A binder for this site on an alphaproteobacterial thioesterase has to meet several kinds of chemistry at once. A strand edge offers backbone hydrogen bonds among charged and nonpolar side chains, while the neighbouring helix mixes histidine, alanine and leucine with glutamates.

Target sequence: MRPHIFPFTIAYADTDAEGIVYHARYLEIAERARMNWLRGRVVADGDIGFVVRELNIKYLQPLKVGDEFVVETQMTDIGAASVKIEQKFVKDGIISAIINIKVAYLGGDMRPKKIPEDFIRGLI

Starting minibinder, 65 residues: MILFYVFARIHAQFPENLPGADDTEITIREERRQTPRGLRPVFAVEAVYRRDGRVIDRASRIIPA

Predicted starting complex, target first:
Amino acid sequence: MRPHIFPFTIAYADTDAEGIVYHARYLEIAERARMNWLRGRVVADGDIGFVVRELNIKYLQPLKVGDEFVVETQMTDIGAASVKIEQKFVKDGIISAIINIKVAYLGGDMRPKKIPEDFIRGLI
Amino acid sequence: MILFYVFARIHAQFPENLPGADDTEITIREERRQTPRGLRPVFAVEAVYRRDGRVIDRASRIIPA
């Protein structure tokens, strides 16, 4: 299974006064990568959709203003109503950060519900 | 759900750059905790700061969901 590749370049707006990317910005960039990965897909009418239950992030090598890198995104586990996703921030072949996310799929009643088959088709 | 909003709320309460650390790990987990208003969902946030693979500091916070 090949990861989805999302290129990104750090701007000053992403950084503190010393040009180091804010820790919270990694989560924003990772979300943009997931939105790009899932573009064109819609949740079933009336469903809430995916919600994050758990997130772990390791900050290994800081990213700085002007850095060019990719976010590599892939499913690492898929259940009936849940998915685990890994996202790696890779600059010049070096992992700068790793995110592991557990999401659940919720119906309109806010309870876990089977992920629509049409939604996951083509992601694996 | 917008996990960025939760993370931004804790941002000012955890050092982004701890002097001497070369590795930071943050975990955010939805849990239920006893509060003055009863048993409620919260986000349990833990930060671990490391240098050369050794933990040099930790921090934790409970944030209302």

All structures and binding outcomes here are computed predictions, not measurements. Mutations are always in the binder, and the thioesterase's residues are marked as the target's.

## Variant 1: position 24

Thr24, on the binder's first strand, pairs its backbone with target Tyr59 and rests against target His23 and Tyr59. Swap in leucine in place of Thr24 and predicted binding stays about level with the start. Leucine keeps the same contacts, suggesting that the threonine hydroxyl is dispensable. The start remains the running best.

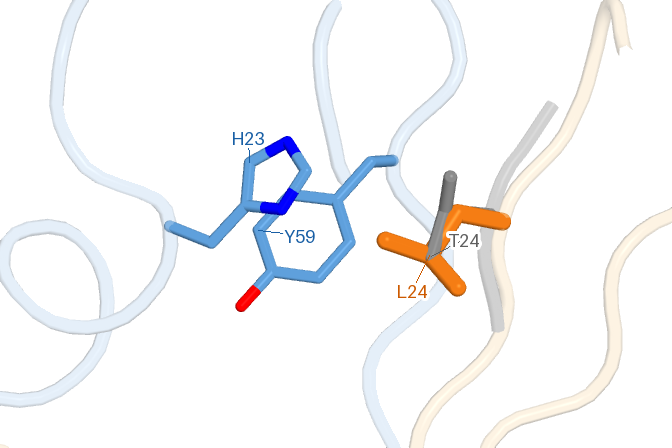
Leucine (orange) in place of Thr24 (gray), with target His23 and Tyr59 in blue. Only one of the repeated predictions is pictured each time, with dashes for its possible hydrogen bonds; a bond that most other predictions lack is treated as absent in the text.

## Variant 2: positions 4 and 29

The mutations are valine in place of Phe4, a first-helix residue with no steady target contact, and tyrosine in place of Arg29, which forms a salt bridge from the strand to target Glu54. Predicted binding is essentially unchanged, and neither is kept. Valine meets target Leu27 and Glu28, while tyrosine lies against target Glu54 without the bridge. Both may be neutral, or a gain may offset a loss.

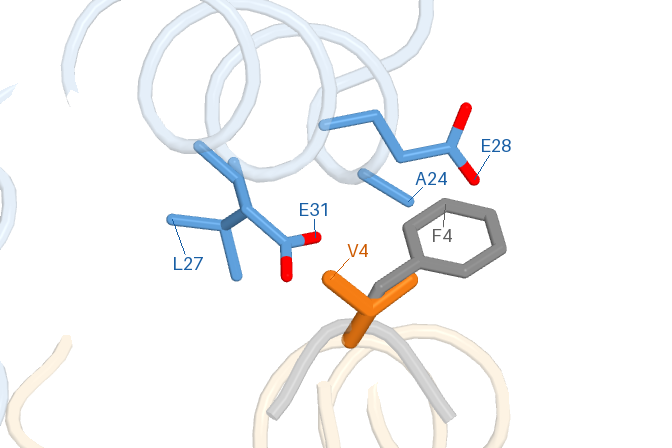
Valine in place of Phe4, with target Ala24, Leu27, Glu28 and Glu31.

## Variant 3: positions 1 and 30

Met1 grazes target Ile48 and Phe50, and Glu30 holds target Arg53 through a backbone hydrogen bond and a salt bridge. With serine in place of Met1 and leucine in place of Glu30, binding would be expected to improve. Serine only brushes target Glu31, while leucine keeps the backbone bond and lies along target Arg53. Nonpolar contact may suit that arginine better than charge pairing, though neither mutation is isolated. Both enter the running best.

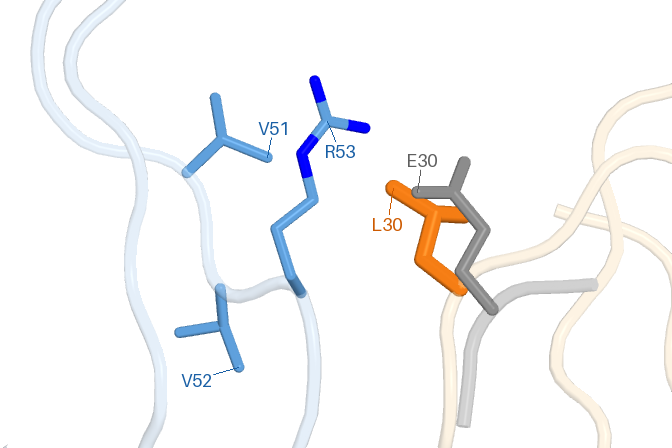
Leucine in place of Glu30, with target Val51, Val52 and Arg53.

## Variant 4: positions 4 and 29

Phe4 now sits against target Ala24 and Glu28, and Arg29 still bridges to target Glu54. Put tyrosine in place of Phe4 and glutamate in place of Arg29, and the binder is predicted to be weaker. Tyrosine keeps the ring's contacts, but glutamate sets a negative charge beside target Glu54, making repulsion the likely cause. Both are dropped.

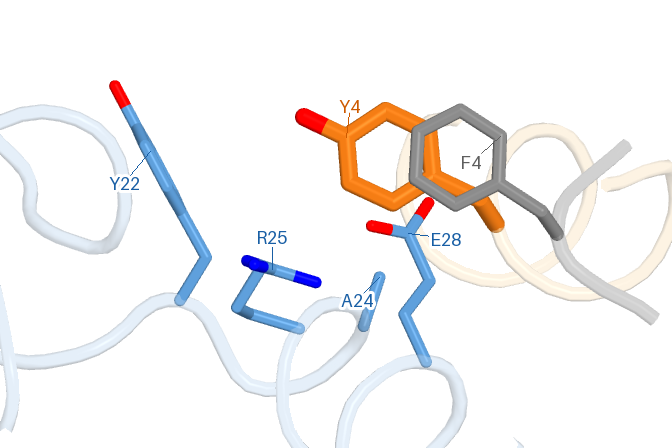
Tyrosine in place of Phe4, with target Tyr22, Ala24, Arg25 and Glu28.

## Variant 5: positions 26 and 30

This variant has proline in place of Ile26 and aspartate in place of Leu30. The old residues bond to the backbones of target Ile57 and Arg53, and touch target Tyr59 and Arg53, respectively. Predicted binding is far weaker, and the pair is discarded. No reliable bound arrangement emerges, so any explanation rests on general chemistry: proline lacks the amide hydrogen used in strand pairing, and aspartate gives up leucine's nonpolar surface.

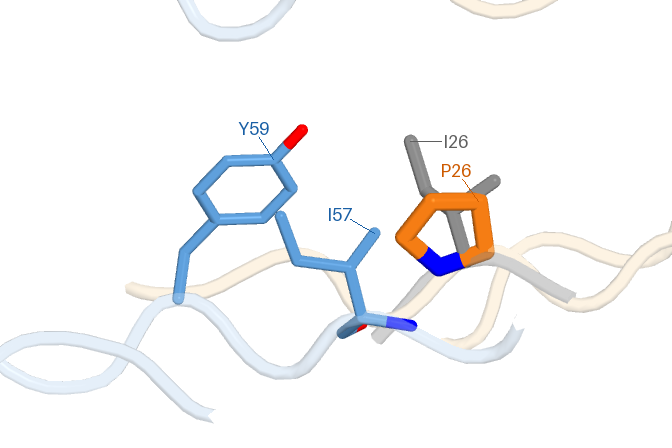
Proline in place of Ile26, overlaid on the earlier design's pose, with target Ile57 and Tyr59.

## Variant 6: position 4

Phe4 contacts target Ala24 and Glu28. If tyrosine in place of Phe4 were the only mutation, predicted binding would be about the same. Those contacts persist, and binder Ser1 gains a hydrogen bond to target Glu31 without evident benefit. Tyrosine is not kept, but its neutrality points to glutamate at position 29 as the liability in variant 4.

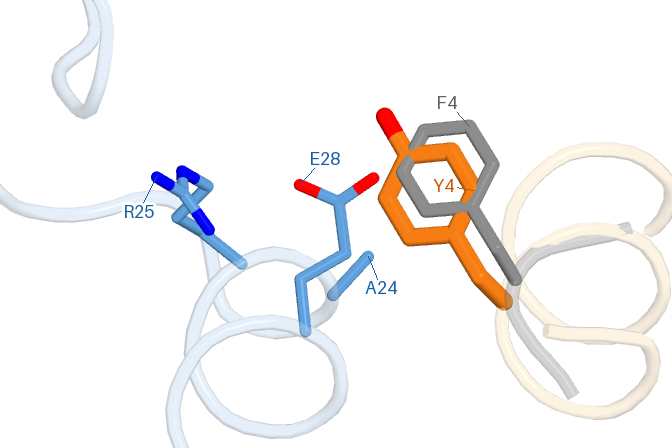
Tyrosine in place of Phe4, with target Ala24, Arg25 and Glu28.

## Variant 7: positions 7 and 11

On the binder's helix, Phe7 touches target His23, Ala24, Leu27 and Tyr59, while His11 has no steady partner. Swap in leucine in place of Phe7 and valine in place of His11, and predicted binding becomes far stronger. Both join the running best.

Leucine reaches target Val52 and Leu55, and valine takes over target His23 and Leu27. Binder Phe4 gains contact with target Glu31 and Arg34, and binder Glu16 with target Tyr22. The smaller aliphatic pair seems to let the helix settle across both the target's helix and its strand, although the credit cannot be divided.

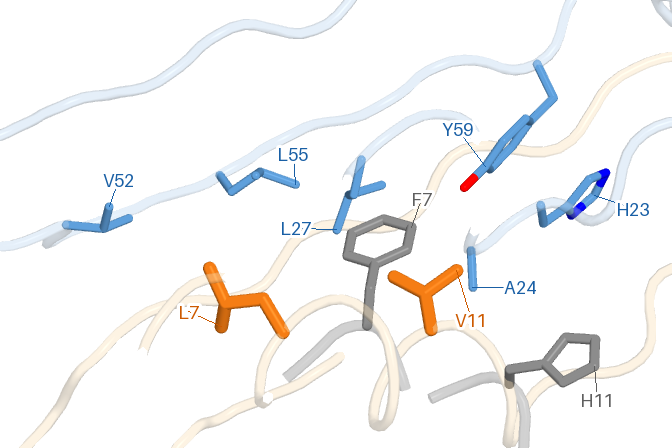
Leucine in place of Phe7 and valine in place of His11, with the old binder overlaid on the new pose beside target His23, Leu27, Val52 and Leu55.

## Variant 8: positions 1 and 12

The mutations are asparagine in place of Ser1, which now makes a backbone hydrogen bond with target Glu31, and tyrosine in place of Ala12, which skims target Ala24. The prediction is much weaker binding, so neither is retained. Asparagine loses the bond and only grazes target Val43 and Phe50, while tyrosine presses against target Tyr22 and Ala24. Binder Asp23 loses target Leu60, and Arg29 loses its salt bridge. The bulky ring may displace the binder, though the altered terminus could also contribute.

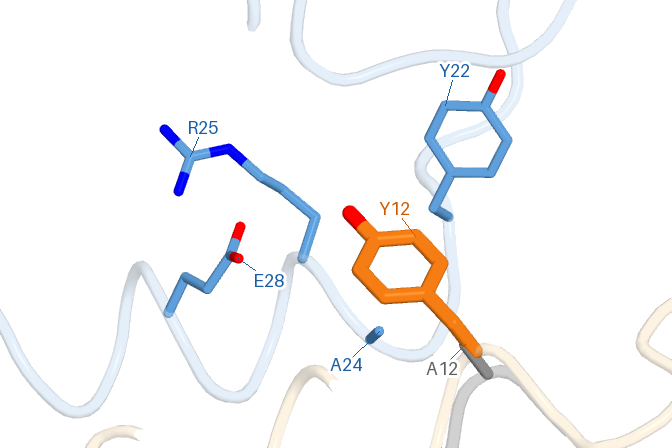
Tyrosine in place of Ala12, with target Tyr22, Ala24, Arg25 and Glu28.

## Variant 9: positions 24 and 26

Thr24 and Ile26 pair with target Tyr59 and Ile57, respectively, and both touch that tyrosine. With leucine in place of each, binding would be expected to fall sharply. The backbone bonds survive and Leu26 adds packing against target Ile57, but position 24 loses target His23, binder Phe4 loses target Arg34 and Val52, and binder Glu16 approaches the like charge of target Asp16. Leucine at 24 is neutral in variant 1, on an earlier background, so suspicion falls on losing the strand-favoring beta branch at 26. Neither is kept.

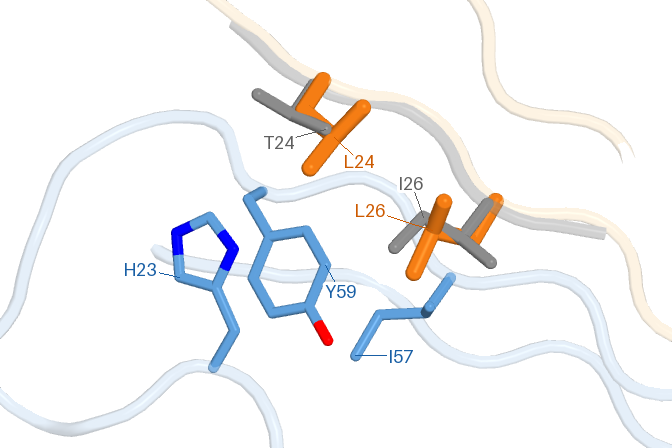
Leucine in place of both Thr24 and Ile26, with target His23, Ile57 and Tyr59.

## Variant 10: positions 16 and 25

Glu16, in a loop, touches target Tyr22 and His23 and hydrogen-bonds to the latter's backbone. Glu25, on the strand, hydrogen-bonds to target Asn56 and bridges to target Lys58. Put arginine in place of Glu16 and isoleucine in place of Glu25, and modelled binding weakens. Arginine forms a salt bridge with target Asp16, and isoleucine still touches target Lys58, but the glutamates' polar bonds are gone. The new bridge apparently fails to compensate, and the running best stands.

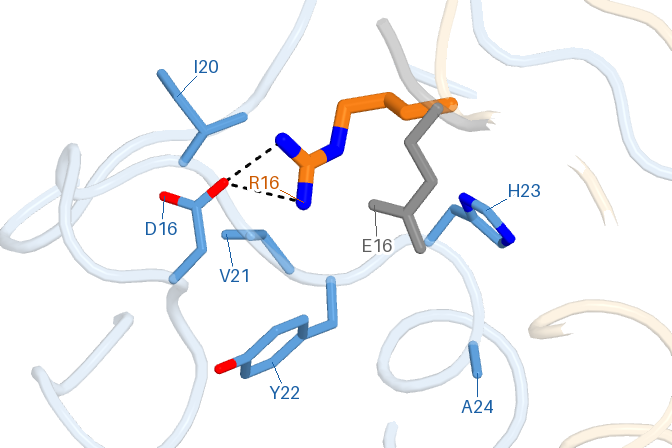
Arginine in place of Glu16, with target Asp16, Ile20, Tyr22 and His23.

## Variant 11: positions 11 and 22

Here glutamate stands in place of Val11, which nestles against target His23 and Leu27, and asparagine in place of Asp22, which hardly reaches target Tyr59 and Leu60. Computed binding is far weaker, and both are rejected. Asparagine remains peripheral. Glutamate bonds to the backbone of target His23 but gives up valine's packing, and binder Phe4 loses target Glu31, Arg34 and Val52. A charge in a nonpolar contact is the likelier cause.

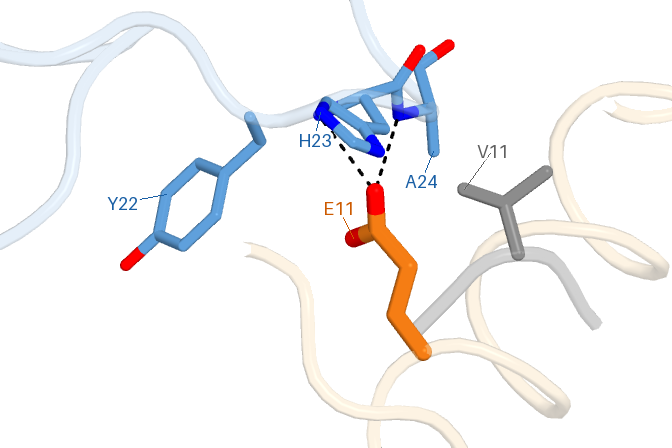
Glutamate in place of Val11, with the old binder overlaid on the new pose beside target Tyr22, His23 and Ala24.

## Variant 12: positions 5 and 16

Tyr5, on the helix, has no lasting target contact, whereas Glu16 engages target Tyr22 and His23. With phenylalanine in place of Tyr5 and alanine in place of Glu16, predicted binding would suffer. Phenylalanine also finds no partner, and alanine retains only packing against target His23. That histidine gains backbone hydrogen bonds with binder Val11 and Phe14 but loses binder Thr24. The reduced loop contacts may matter, though an effect of position 5 within the binder cannot be excluded. Neither goes forward.

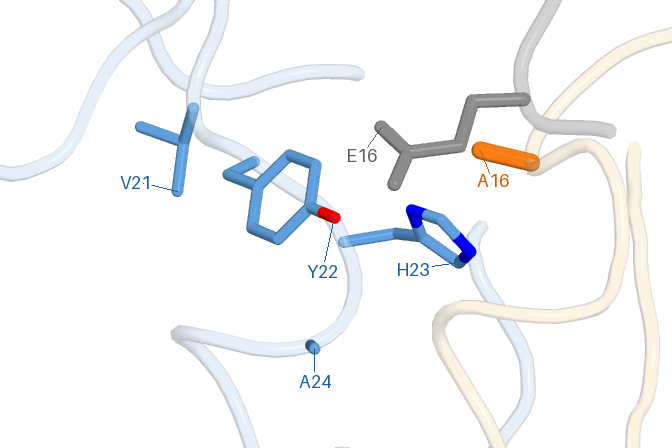
Alanine in place of Glu16, with target Val21, Tyr22, His23 and Ala24.

## Variant 13: positions 11 and 25

Val11 contacts target His23 and Leu27, and Glu25 bonds to target Asn56 and Lys58. Swap in isoleucine in place of Val11 and tryptophan in place of Glu25, and the design is predicted to bind much like the running best, which stays. Isoleucine adds target Ala24, while tryptophan leans on target Lys58 without the polar bonds. Either those bonds are dispensable or the added packing compensates.

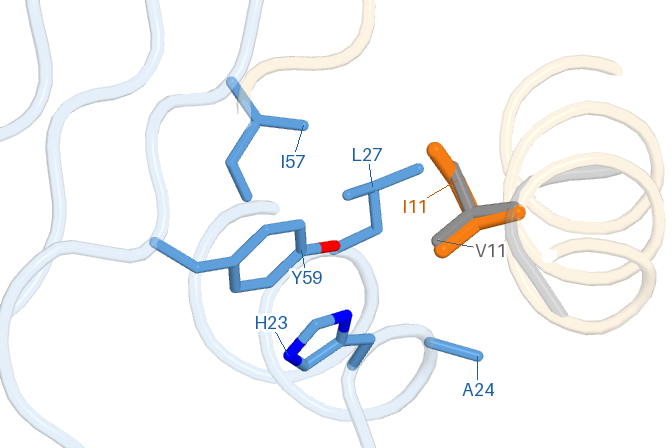
Isoleucine in place of Val11, with target His23, Ala24 and Leu27.

## Variant 14: positions 11 and 26

The mutations are alanine in place of Val11, beside target His23 and Leu27, and valine in place of Ile26, which pairs with target Ile57 and touches target Tyr59. The prediction is weaker binding, and neither is adopted. Valine preserves the strand contacts, but alanine only grazes target Ala24, and binder Phe14 moves onto the vacated patch. Binder Leu7 also loses target Val52. Alanine is probably too small, although trimming position 26 may contribute.

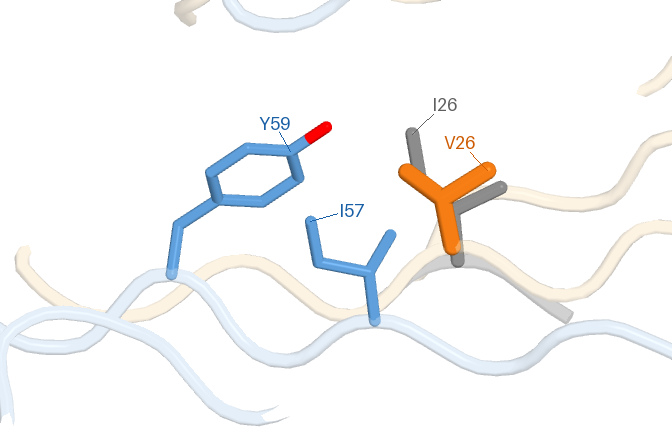
Valine in place of Ile26, with target Ile57 and Tyr59.

## Variant 15: positions 28 and 30

Ile28 pairs with target Leu55, and Leu30 pairs with and lies along target Arg53. With valine in place of Ile28 and phenylalanine in place of Leu30, binding would be expected to weaken. The local contacts persist and do not explain this. Farther away, binder Leu7 loses target Val52 and binder Glu16 loses target Tyr22, hinting at a shifted fit. Both mutations are set aside.

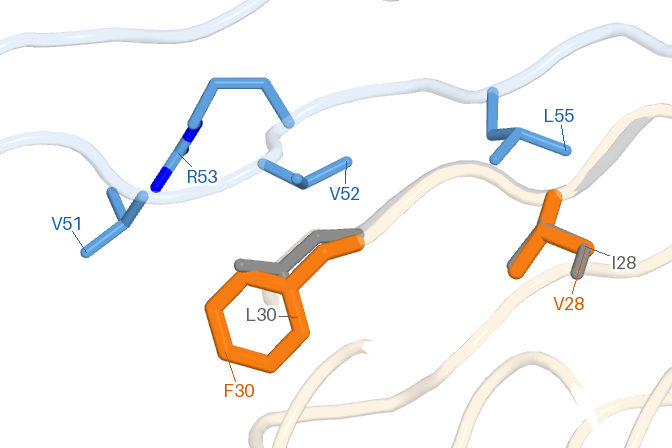
Valine in place of Ile28 and phenylalanine in place of Leu30, with target Val52, Arg53 and Leu55.

## Variant 16: position 23

Asp23, early in the binder's strand, rests against target Leu60. Put glutamate in place of Asp23 and predicted binding strengthens, giving a new running best. Glutamate touches the same leucine, while binder Ile26 loses contact with target Tyr59. The contacts offer no clear reason for the gain, though glutamate's longer reach or greater compatibility with a strand might help.

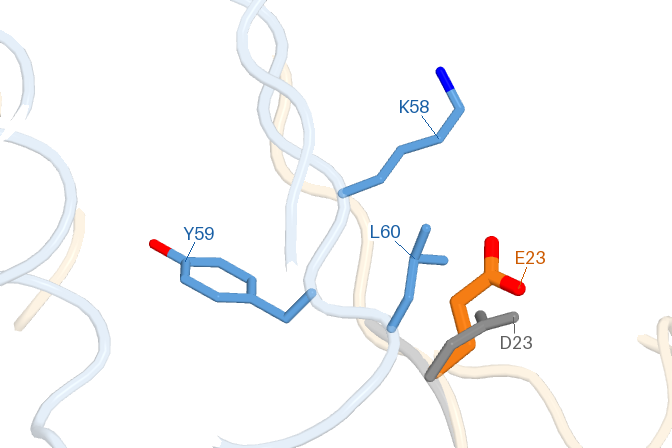
Glutamate in place of Asp23, with target Lys58, Tyr59 and Leu60.

## Variant 17: positions 16 and 17

The loop receives alanine in place of Glu16, the partner of target Tyr22 and His23, and arginine in place of Asn17, which has no steady contact. Predicted binding is about unchanged, and neither is kept. Alanine touches only target His23, which again gains backbone bonds with binder Val11 and Phe14. Arginine brushes target Pro62, and binder Glu25 loses its salt bridge. Glu16 thus appears replaceable in some settings, but the contacts do not explain the difference from variant 12.

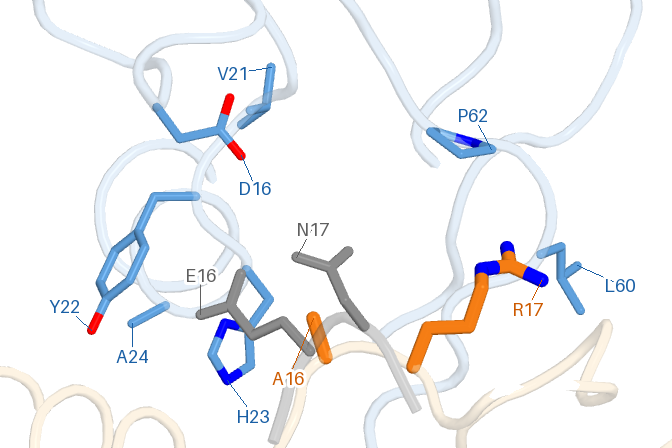
Alanine in place of Glu16 and arginine in place of Asn17, with target Tyr22, His23 and Pro62.

## The overall best

Variant 16 is the best design, with a confidently modelled interface and far stronger predicted binding than the start. It carries the new residues Ser1, Leu7, Val11, Glu23 and Leu30.

Final sequence: SILFYVLARIVAQFPENLPGADETEITIRLERRQTPRGLRPVFAVEAVYRRDGRVIDRASRIIPA

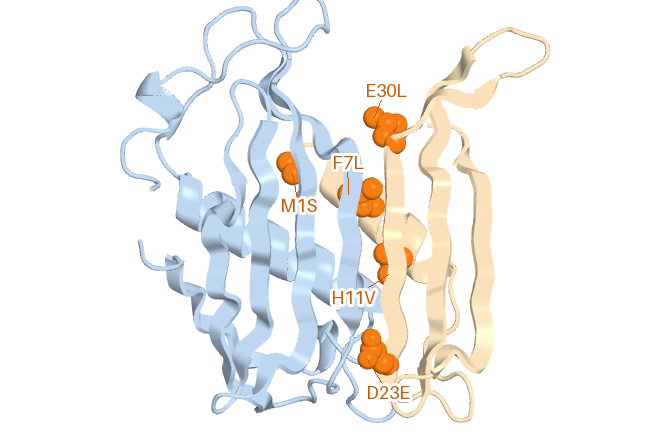
The final complex, with the target pale blue, the binder pale orange and side chains that differ from the start as orange spheres.

## What this target wants

The predictions favor a binder strand whose positions 24, 26, 28 and 30 pair with the backbones of target Tyr59, Ile57, Leu55 and Arg53. Threonine or, on the starting design, leucine serves at 24, and the best design has isoleucine at 26 and 28 and leucine at 30. Glutamate is preferred to aspartate at 23, beside target Leu60. Binder Glu25 and Arg29 complement target Lys58 and Glu54, though neither salt bridge appears essential.

On the helix, the predictions favor medium-sized aliphatic side chains: leucine at 7 against target Val52 and Leu55, with valine or isoleucine at 11 against target His23 and Leu27. Glutamate is a reasonable default at loop position 16.

The clearest thing to avoid is a negative charge at 29. Charged or very small residues at 11, a bulky ring at 12, and proline or leucine at 26 also accompany weaker predicted binding, although each is seen only alongside a second mutation.